The site on this bacterial globin posed a problem of mixed chemistry. A cluster of aromatic side chains lay between helices and loops bearing charged groups and exposed backbone, so a partner had to cover nonpolar surface while accommodating the polar atoms around it. The starting binder was a 67-residue miniprotein that met the site with two helices.

Target sequence: MTPYHKLGGAEGVQELVNNFYEIMDTDPKASKCRAIHASSLESANKKLFMFLSGWLGGPSLYIEKYGHPRMRKRHFPFKIGFAERDEWLYCMRKAMDMKNLKPEFDKELWGAFERFAEHMRNQDF

Starting binder sequence: SELRERLLAEAQEVAQEIYERYAREAEESEDPEEKEELLFIAVMGYAFYMMMAEIIIEKIEEELAQQ

The predicted pose of the binder on its target:
């Protein structure tokens, strides 16, 4: 049984995404991450749904969208600081808490997010 | 729009660099479990960067529309 199915498939992923953005939209501890989003979170909600579906072993919707282009012109000059990434992880932890997942699955999924976040902290972007 | 396309293309180059870094590290690994994890991170790091870039680009577009 994949993590996608353990979370409840598409419906479960959508619920997690909704919880995530509710926390980001209302919790002052996530204000820096919120600030990089447009006023409406509708589009971001759909994007996070696509991202997490791929993460959990569901459809790999996001990779299909962009592929692997061979453009080598310049670097995109935008900042996703450490605070914004830390607040993203904070929102995800709180969103997972709201789902009351089985303890062993919660630990496995959260561990994967923490390891991923550590790798992303080491990237210059 | 032309701005969106340009910004996405630049973001994709950064995402590609993230992918290539982890994919190269995975190629060099002798541990199959580590190799699998590094390849997963390569793919998901690319996807995460592109997702965040799109979110930020939408914010930029909104701000420009308000000028």
């Amino acid at each position: 049984m994949t993590p996608y199915h353990k979370l409840g498939g598409a419906e479960g992923v959508q619920e997690l995404v909704n919880n995530f953005y509710e926390i980001m939209d209302t919790d002052p501890k996530a204000s820096k991450c919120r600030a990089i989003h447009a006023s409406s979170l509708e589009s971001a909600n759909k994007k996070l749904f696509m991202f997490l579906s791929g993460w959990l072993g569901g459809p790999s919707l996001y990779i299909e969208k962009y592929g692997h282009p061979r453009m080598r012109k310049r670097h995109f000059p935008f900042k996703i600081g450490f605070a914004e990434r830390d607040e993203w992880l904070y929102c995800m932890r709180k969103a997972m808490d709201m789902k009351n997942l089985k303890p062993e699955f919660d630990k496995e999924l959260w561990g994967a997010f923490e390891r991923f976040a550590e790798h992303m902290r080491n990237q210059d972007f | 729009s032309e701005l969106r396309e340009r910004l996405l293309a630049e973001a994709q180059e950064v995402a590609q660099e993230i992918y290539e870094r982890y994919a190269r590290e995975a190629e060099e690994s002798e541990d199959p479990e580590e190799k699998e994890e590094l390849l997963f991170i390569a793919v998901m790091g690319y996807a995460f960067y592109m997702m965040m870039a799109e979110i930020i680009i939408e914010k930029i577009e909104e701000e420009l529309a308000q000028q």

All structures and outcomes described here were model predictions, untested by experiment.

## Step 1: positions 41 and 51

Following the mutations Ile41 to Gln and Met51 to Lys, the binder was predicted to bind far more weakly than the starting design. In the binder's second helix, Ile41 had rested against target His119, and Met51 among target Lys47, Leu48, Phe51 and Tyr62. The variant could not be placed reliably on the target. Burying a charge at position 51 was a plausible cause, although Gln41 may have contributed.

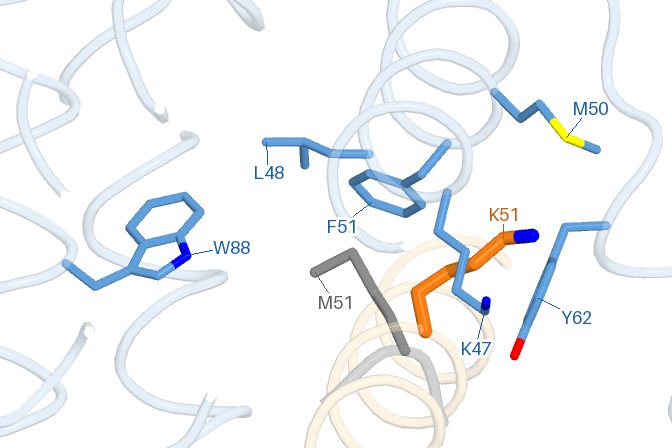
Met51 to Lys, with the old side chain in gray, the new one in orange, and target residues including Lys47, Leu48, Phe51 and Tyr62 in blue. These views use one predicted model apiece and draw its polar contacts as dashes; only those that persist from model to model count as bonds in the text.

## Step 2: positions 6 and 13

The variant with Arg6 to Glu and Glu13 to Val engaged the target more strongly, in the model, than the starting design did. Both positions lay in the first helix, where residue 6 made no lasting contact before or after. Glu13 had leaned on target Arg72, whereas Val13 only grazed target Pro69. Binder Leu7, Ile18 and Ala53 gained packing on target Pro77, Gln123 and Phe76, respectively, suggesting a better overall fit. Both mutations were kept.

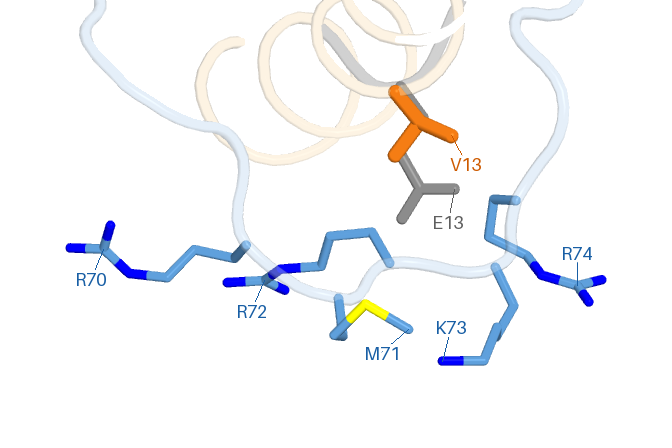
Glu13 to Val, beside target residues Arg70 through Arg74.

## Step 3: positions 49 and 62

For the variant with Tyr49 to Trp and Glu62 to Gln, predicted binding was weaker than that of the best design so far. Trp49 kept the tyrosine's contact with target Phe125 and added target Phe76 and Ile80. Gln62, late in the second helix, preserved the hydrogen bonds to target Ser39 but no longer packed against it, and binder Tyr46 left target Tyr66. These mixed changes did not clearly explain the decline.

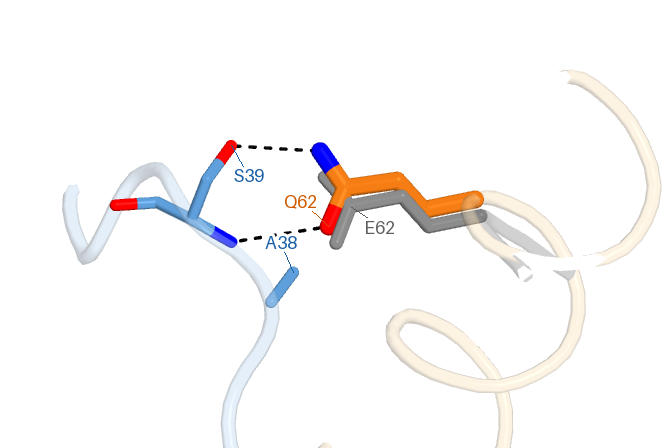
Glu62 to Gln, beside target Ala38 and Ser39.

## Step 4: position 10

With Glu10 to Gln engineered into it, the binder became a tighter predicted partner. Both side chains lay against target Phe76, and a neutral amide may have been cheaper to desolvate there than a carboxylate. Binder Leu8, Tyr19 and Tyr22 also gained contacts with target Tyr66, Ile63 and Met120, respectively. Gln10 was carried forward.

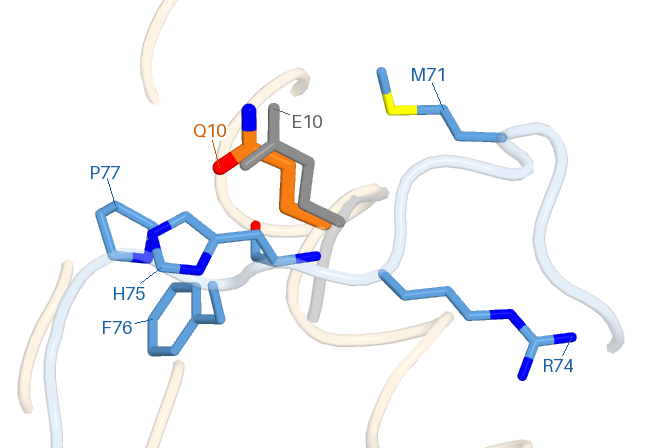
Glu10 to Gln, near target Met71, His75 and Phe76.

## Step 5: positions 11 and 21

Carrying Ala11 to Ile and Arg21 to Met, the binder was expected to bind far worse than the best design so far. Ala11 had sat against target Phe76, which the larger isoleucine scarcely touched. Met21 stayed beside target Gln123 but lost the arginine's hydrogen bond. Binder Leu8, Gln12 and Ile18 also lost contacts, so the branched side chain may have displaced the first helix, though its effect could not be separated from that of the missing bond.

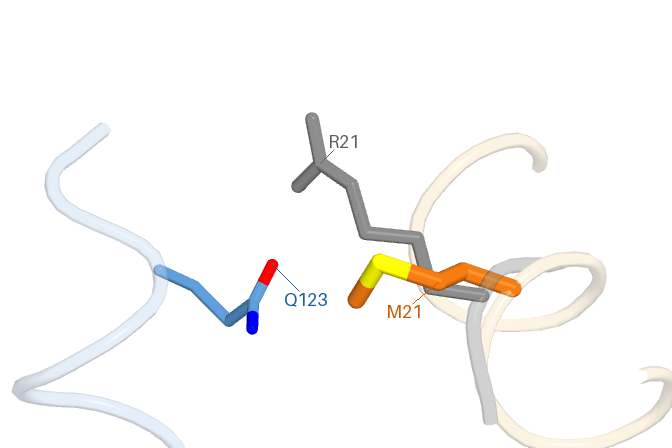
Arg21 to Met, beside target Gln123.

## Step 6: positions 9 and 46

Ala9 to Gly and Tyr46 to Lys were evaluated together, and the predicted effect on binding was favorable. Ala9 had packed against target Met71, while Gly9 merely brushed it and Pro69. Position 46 exchanged packing on target Ile63 and Tyr66 for hydrogen bonds to the backbone of target Tyr66 and Gly67. An ammonium group suits exposed loop carbonyls, which may have outweighed the loss of binder Gln12's bond to the same loop. Both mutations were retained.

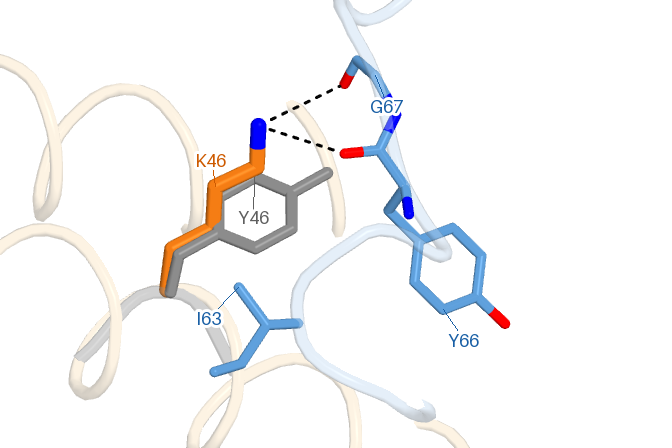
Tyr46 to Lys, with target Ile63, Tyr66 and Gly67.

## Step 7: positions 51 and 59

Following Met51 to Leu and Lys59 to Trp, modelled binding was far weaker. Leu51 kept the methionine's partners, including target Phe51 and Tyr62. Trp59 still lay along target Ile36, His37 and Ala38, but traded target Ala35 for Phe78, and binder Val43 lost target Ile63. Either the branching of leucine or the bulk of tryptophan could have disturbed the seating of the second helix.

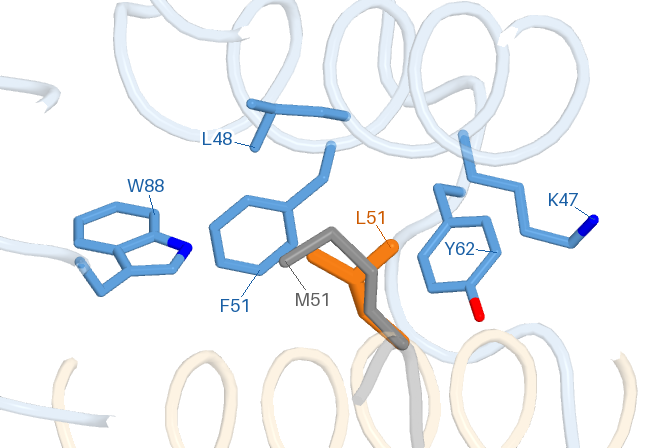
Met51 to Leu, among target Lys47, Leu48, Phe51, Tyr62 and Trp88.

## Step 8: positions 16 and 22

The variant with Gln16 to Arg and Tyr22 to Glu was predicted to engage the target less strongly than the best design so far. Residue 16 remained against target Pro69. Glu22 kept side-chain hydrogen bonds to target His119 and Gln123 but lost the bond to the His119 backbone, while binder Gln12 let go of target Gly67 and Pro69. These losses, or either new charge, may have been responsible.

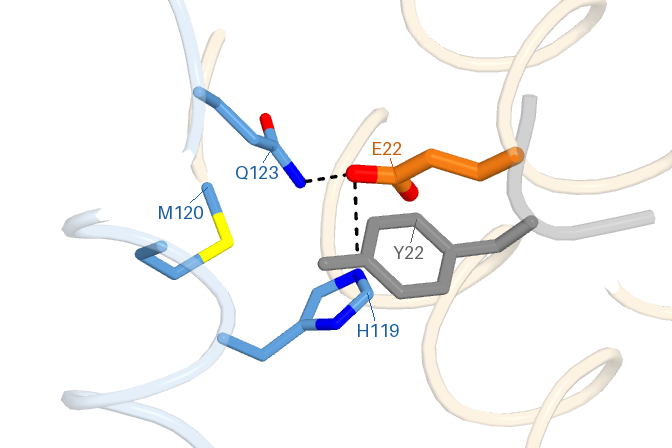
Tyr22 to Glu, with target His119, Met120 and Gln123.

## Step 9: positions 48 and 58

For the variant with Phe48 to Asp and Glu58 to Phe, computed binding was far weaker than that of the best design so far. Phe48 had nestled among target Phe51, Trp88, Phe116 and Phe125, and Glu58 had formed a hydrogen bond with target Ser43 and a salt bridge with target Lys47. No dependable binding mode emerged. Both changes were probably mismatched, one offering a charge to aromatic rings and the other a nonpolar ring to polar partners.

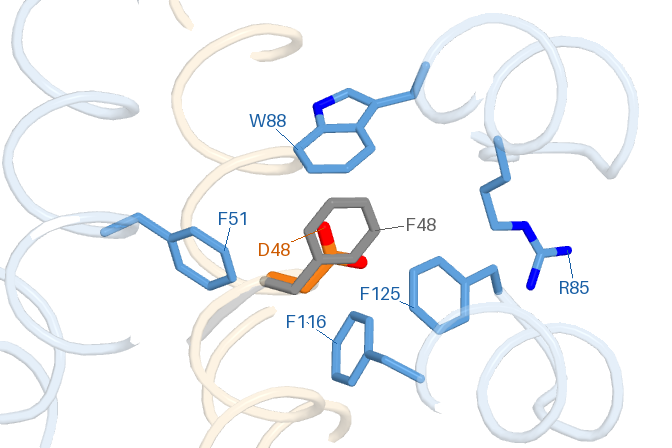
Phe48 to Asp, superimposed on the earlier design's pose, among target Phe51, Trp88, Phe116 and Phe125.

## Step 10: positions 16 and 56

With Gln16 to His and Ile56 to Gln introduced, the binder's predicted affinity was essentially unchanged. His16 added target His68 to the existing contact with Pro69, whereas Gln56 kept target Ile36 but gave up Phe78 and Ile80. The changes may have offset each other, or each may have mattered little. Neither was adopted.

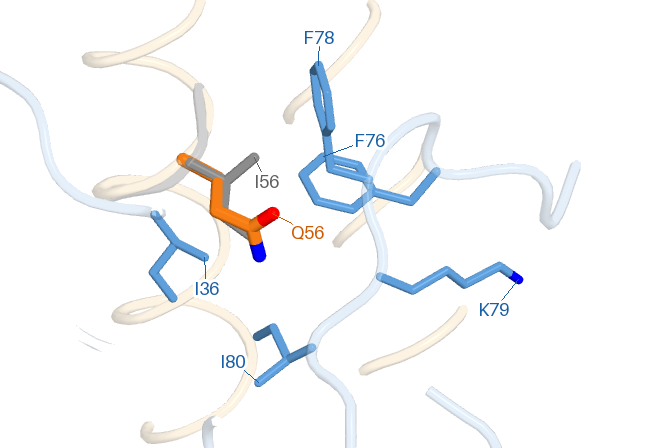
Ile56 to Gln, near target Ile36, Phe78 and Ile80.

## Step 11: positions 10 and 48

Carrying Gln10 to Tyr and Phe48 to Ser, the binder bound far worse in the model than the best design so far. Tyr10 kept target Met71 and Phe76 but lost His75. Ser48 reached target Phe51 and Phe116 but not Trp88 or Phe125, and the salt bridge from binder Glu37 to target Arg115 disappeared. The small, polar serine probably left the aromatic pocket underfilled, although Tyr10 could have shared the blame.

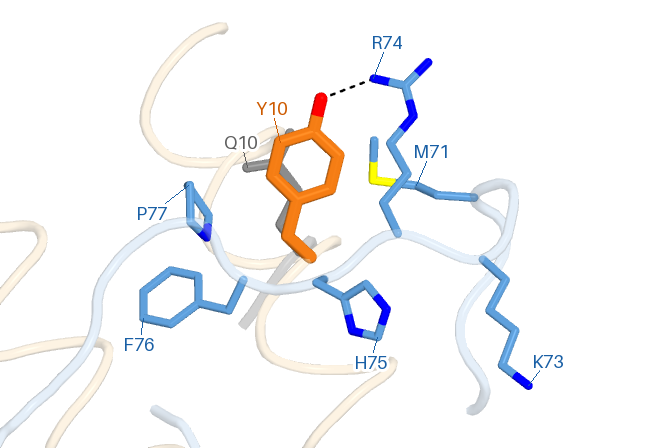
Gln10 to Tyr, near target Met71, His75 and Phe76.

## Step 12: positions 9 and 12

Gly9 to Glu and Gln12 to Asp were assessed as a pair, and the prediction was unfavorable. Gln12 had packed against target Tyr66 and Pro69 and hydrogen-bonded to the backbone of target Gly67. The shorter aspartate, which cannot donate such a bond, only skimmed target Tyr66 and His68, and Glu9 lost even the glycine's faint contacts. A new salt bridge between binder Glu6 and target Arg74 apparently did not compensate.

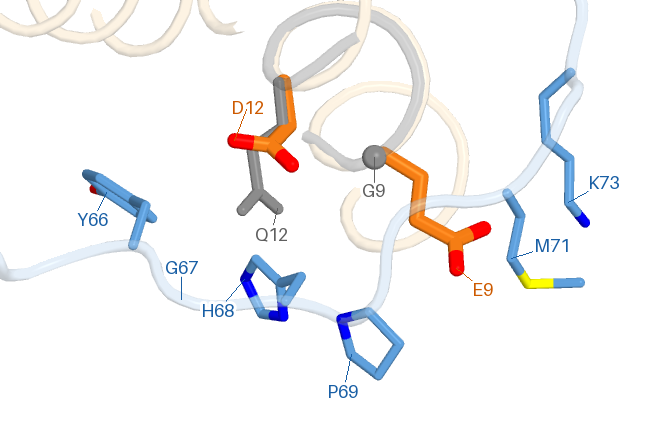
Gln12 to Asp and Gly9 to Glu, near target Tyr66, Gly67, His68, Pro69 and Met71.

## Step 13: positions 22 and 38

Following Tyr22 to Leu and Leu38 to Lys, the binder was predicted to bind about as strongly as before. Leu22 kept only packing against target Gln123, and residue 38 remained marginally in touch with target His119. The tyrosine's hydrogen bonds thus seemed dispensable, making the loss of one a poor explanation for step 8. The mutations were not kept.

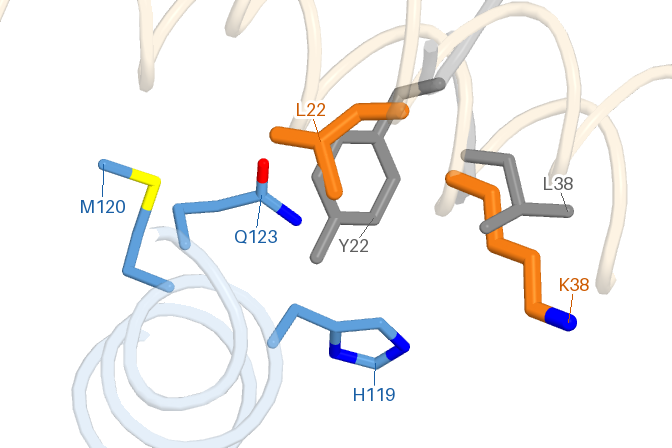
Tyr22 to Leu and Leu38 to Lys, with target His119, Met120 and Gln123.

## Step 14: position 59

The Lys59 to Ile variant was computed to engage the target far less strongly than the best design so far. Ile59 retained target Ile36, His37 and Ala38 but, like Trp59 earlier, lost Ala35. Farther away, binder Lys46 lost its hydrogen bond to the backbone of target Tyr66. The reach, flexibility or charge of lysine may have suited this spot, where a target helix ended and ran into a loop.

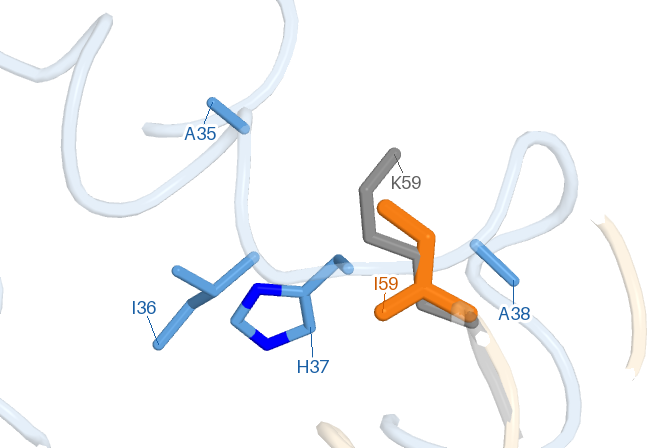
Lys59 to Ile, alongside target Ala35, Ile36, His37 and Ala38.

## Step 15: positions 14 and 56

For the variant with Val14 to Ile and Ile56 to Gln, predicted binding was on par with that of the best design so far. Ile14 kept target Arg74 and added Phe76, while Gln56 held target Ile36 and Ile80 but again lost Phe78. Position 56 thus appeared to tolerate a polar amide despite its nonpolar neighbors. Neither mutation was carried forward.

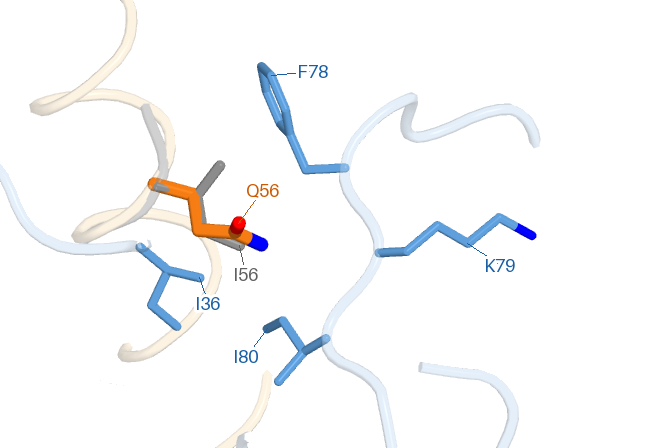
Ile56 to Gln, with target Ile36, Phe78, Lys79 and Ile80.

## Step 16: position 48

With Phe48 to His engineered into it, the binder was expected to be about as tight a partner as before. His48 lost target Phe125 but kept Phe51, Trp88 and Phe116. Set against the aspartate and serine variants, this suggested that the pocket called for a flat ring and could accept some polarity within it. Phe48 stayed in the design.

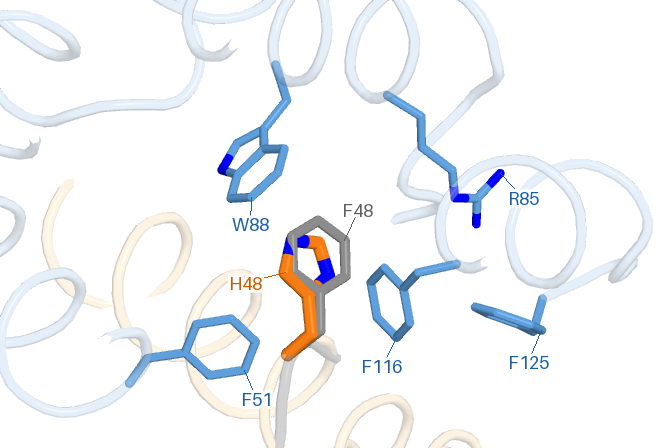
Phe48 to His, among target Phe51, Trp88, Phe116 and Phe125.

## The resulting design and the preferences of the site

The best design overall was that of step 6, combining Arg6 to Glu, Ala9 to Gly, Glu10 to Gln, Glu13 to Val and Tyr46 to Lys. It was predicted to bind far better than the starting design.

Final binder sequence: SELREELLGQAQVVAQEIYERYAREAEESEDPEEKEELLFIAVMGKAFYMMMAEIIIEKIEEELAQQ

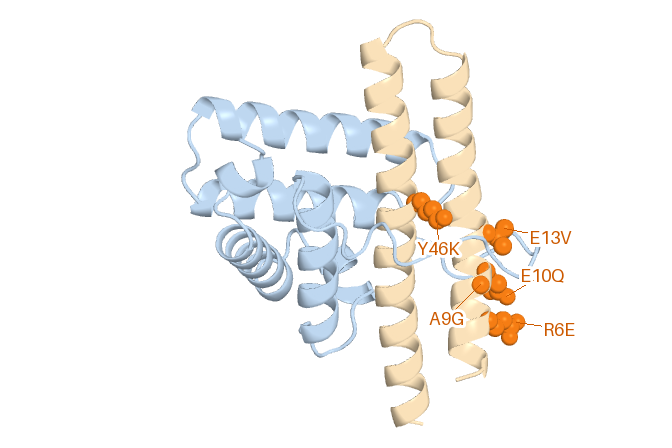
The final complex, with the target in pale blue, the binder in pale orange and the side chains that differ from the start as orange spheres.

The predictions favored a nonpolar center on the binder's second helix, with a ring (Phe or His) at position 48 in the aromatic pocket and methionine at 51. Around it they favored lysine at 59, the clearest individual requirement, and designs with polar partners for the rim: Lys46 and Gln12 for the target's loop backbone, and Glu58 for target Ser43 and Lys47. On the first helix, neutral glutamine was preferred to glutamate at 10, and the better designs had a small residue at 11, valine at 13 and arginine at 21. Binder positions 14, 38 and 56 appeared tolerant, as did 22 toward leucine.

The predictions argued against isoleucine at binder position 59. On the less certain evidence of paired mutations, they also disfavored charge at 48 or 51, a small side chain at 48, bulk at 11, and acidic residues at 12 or 22.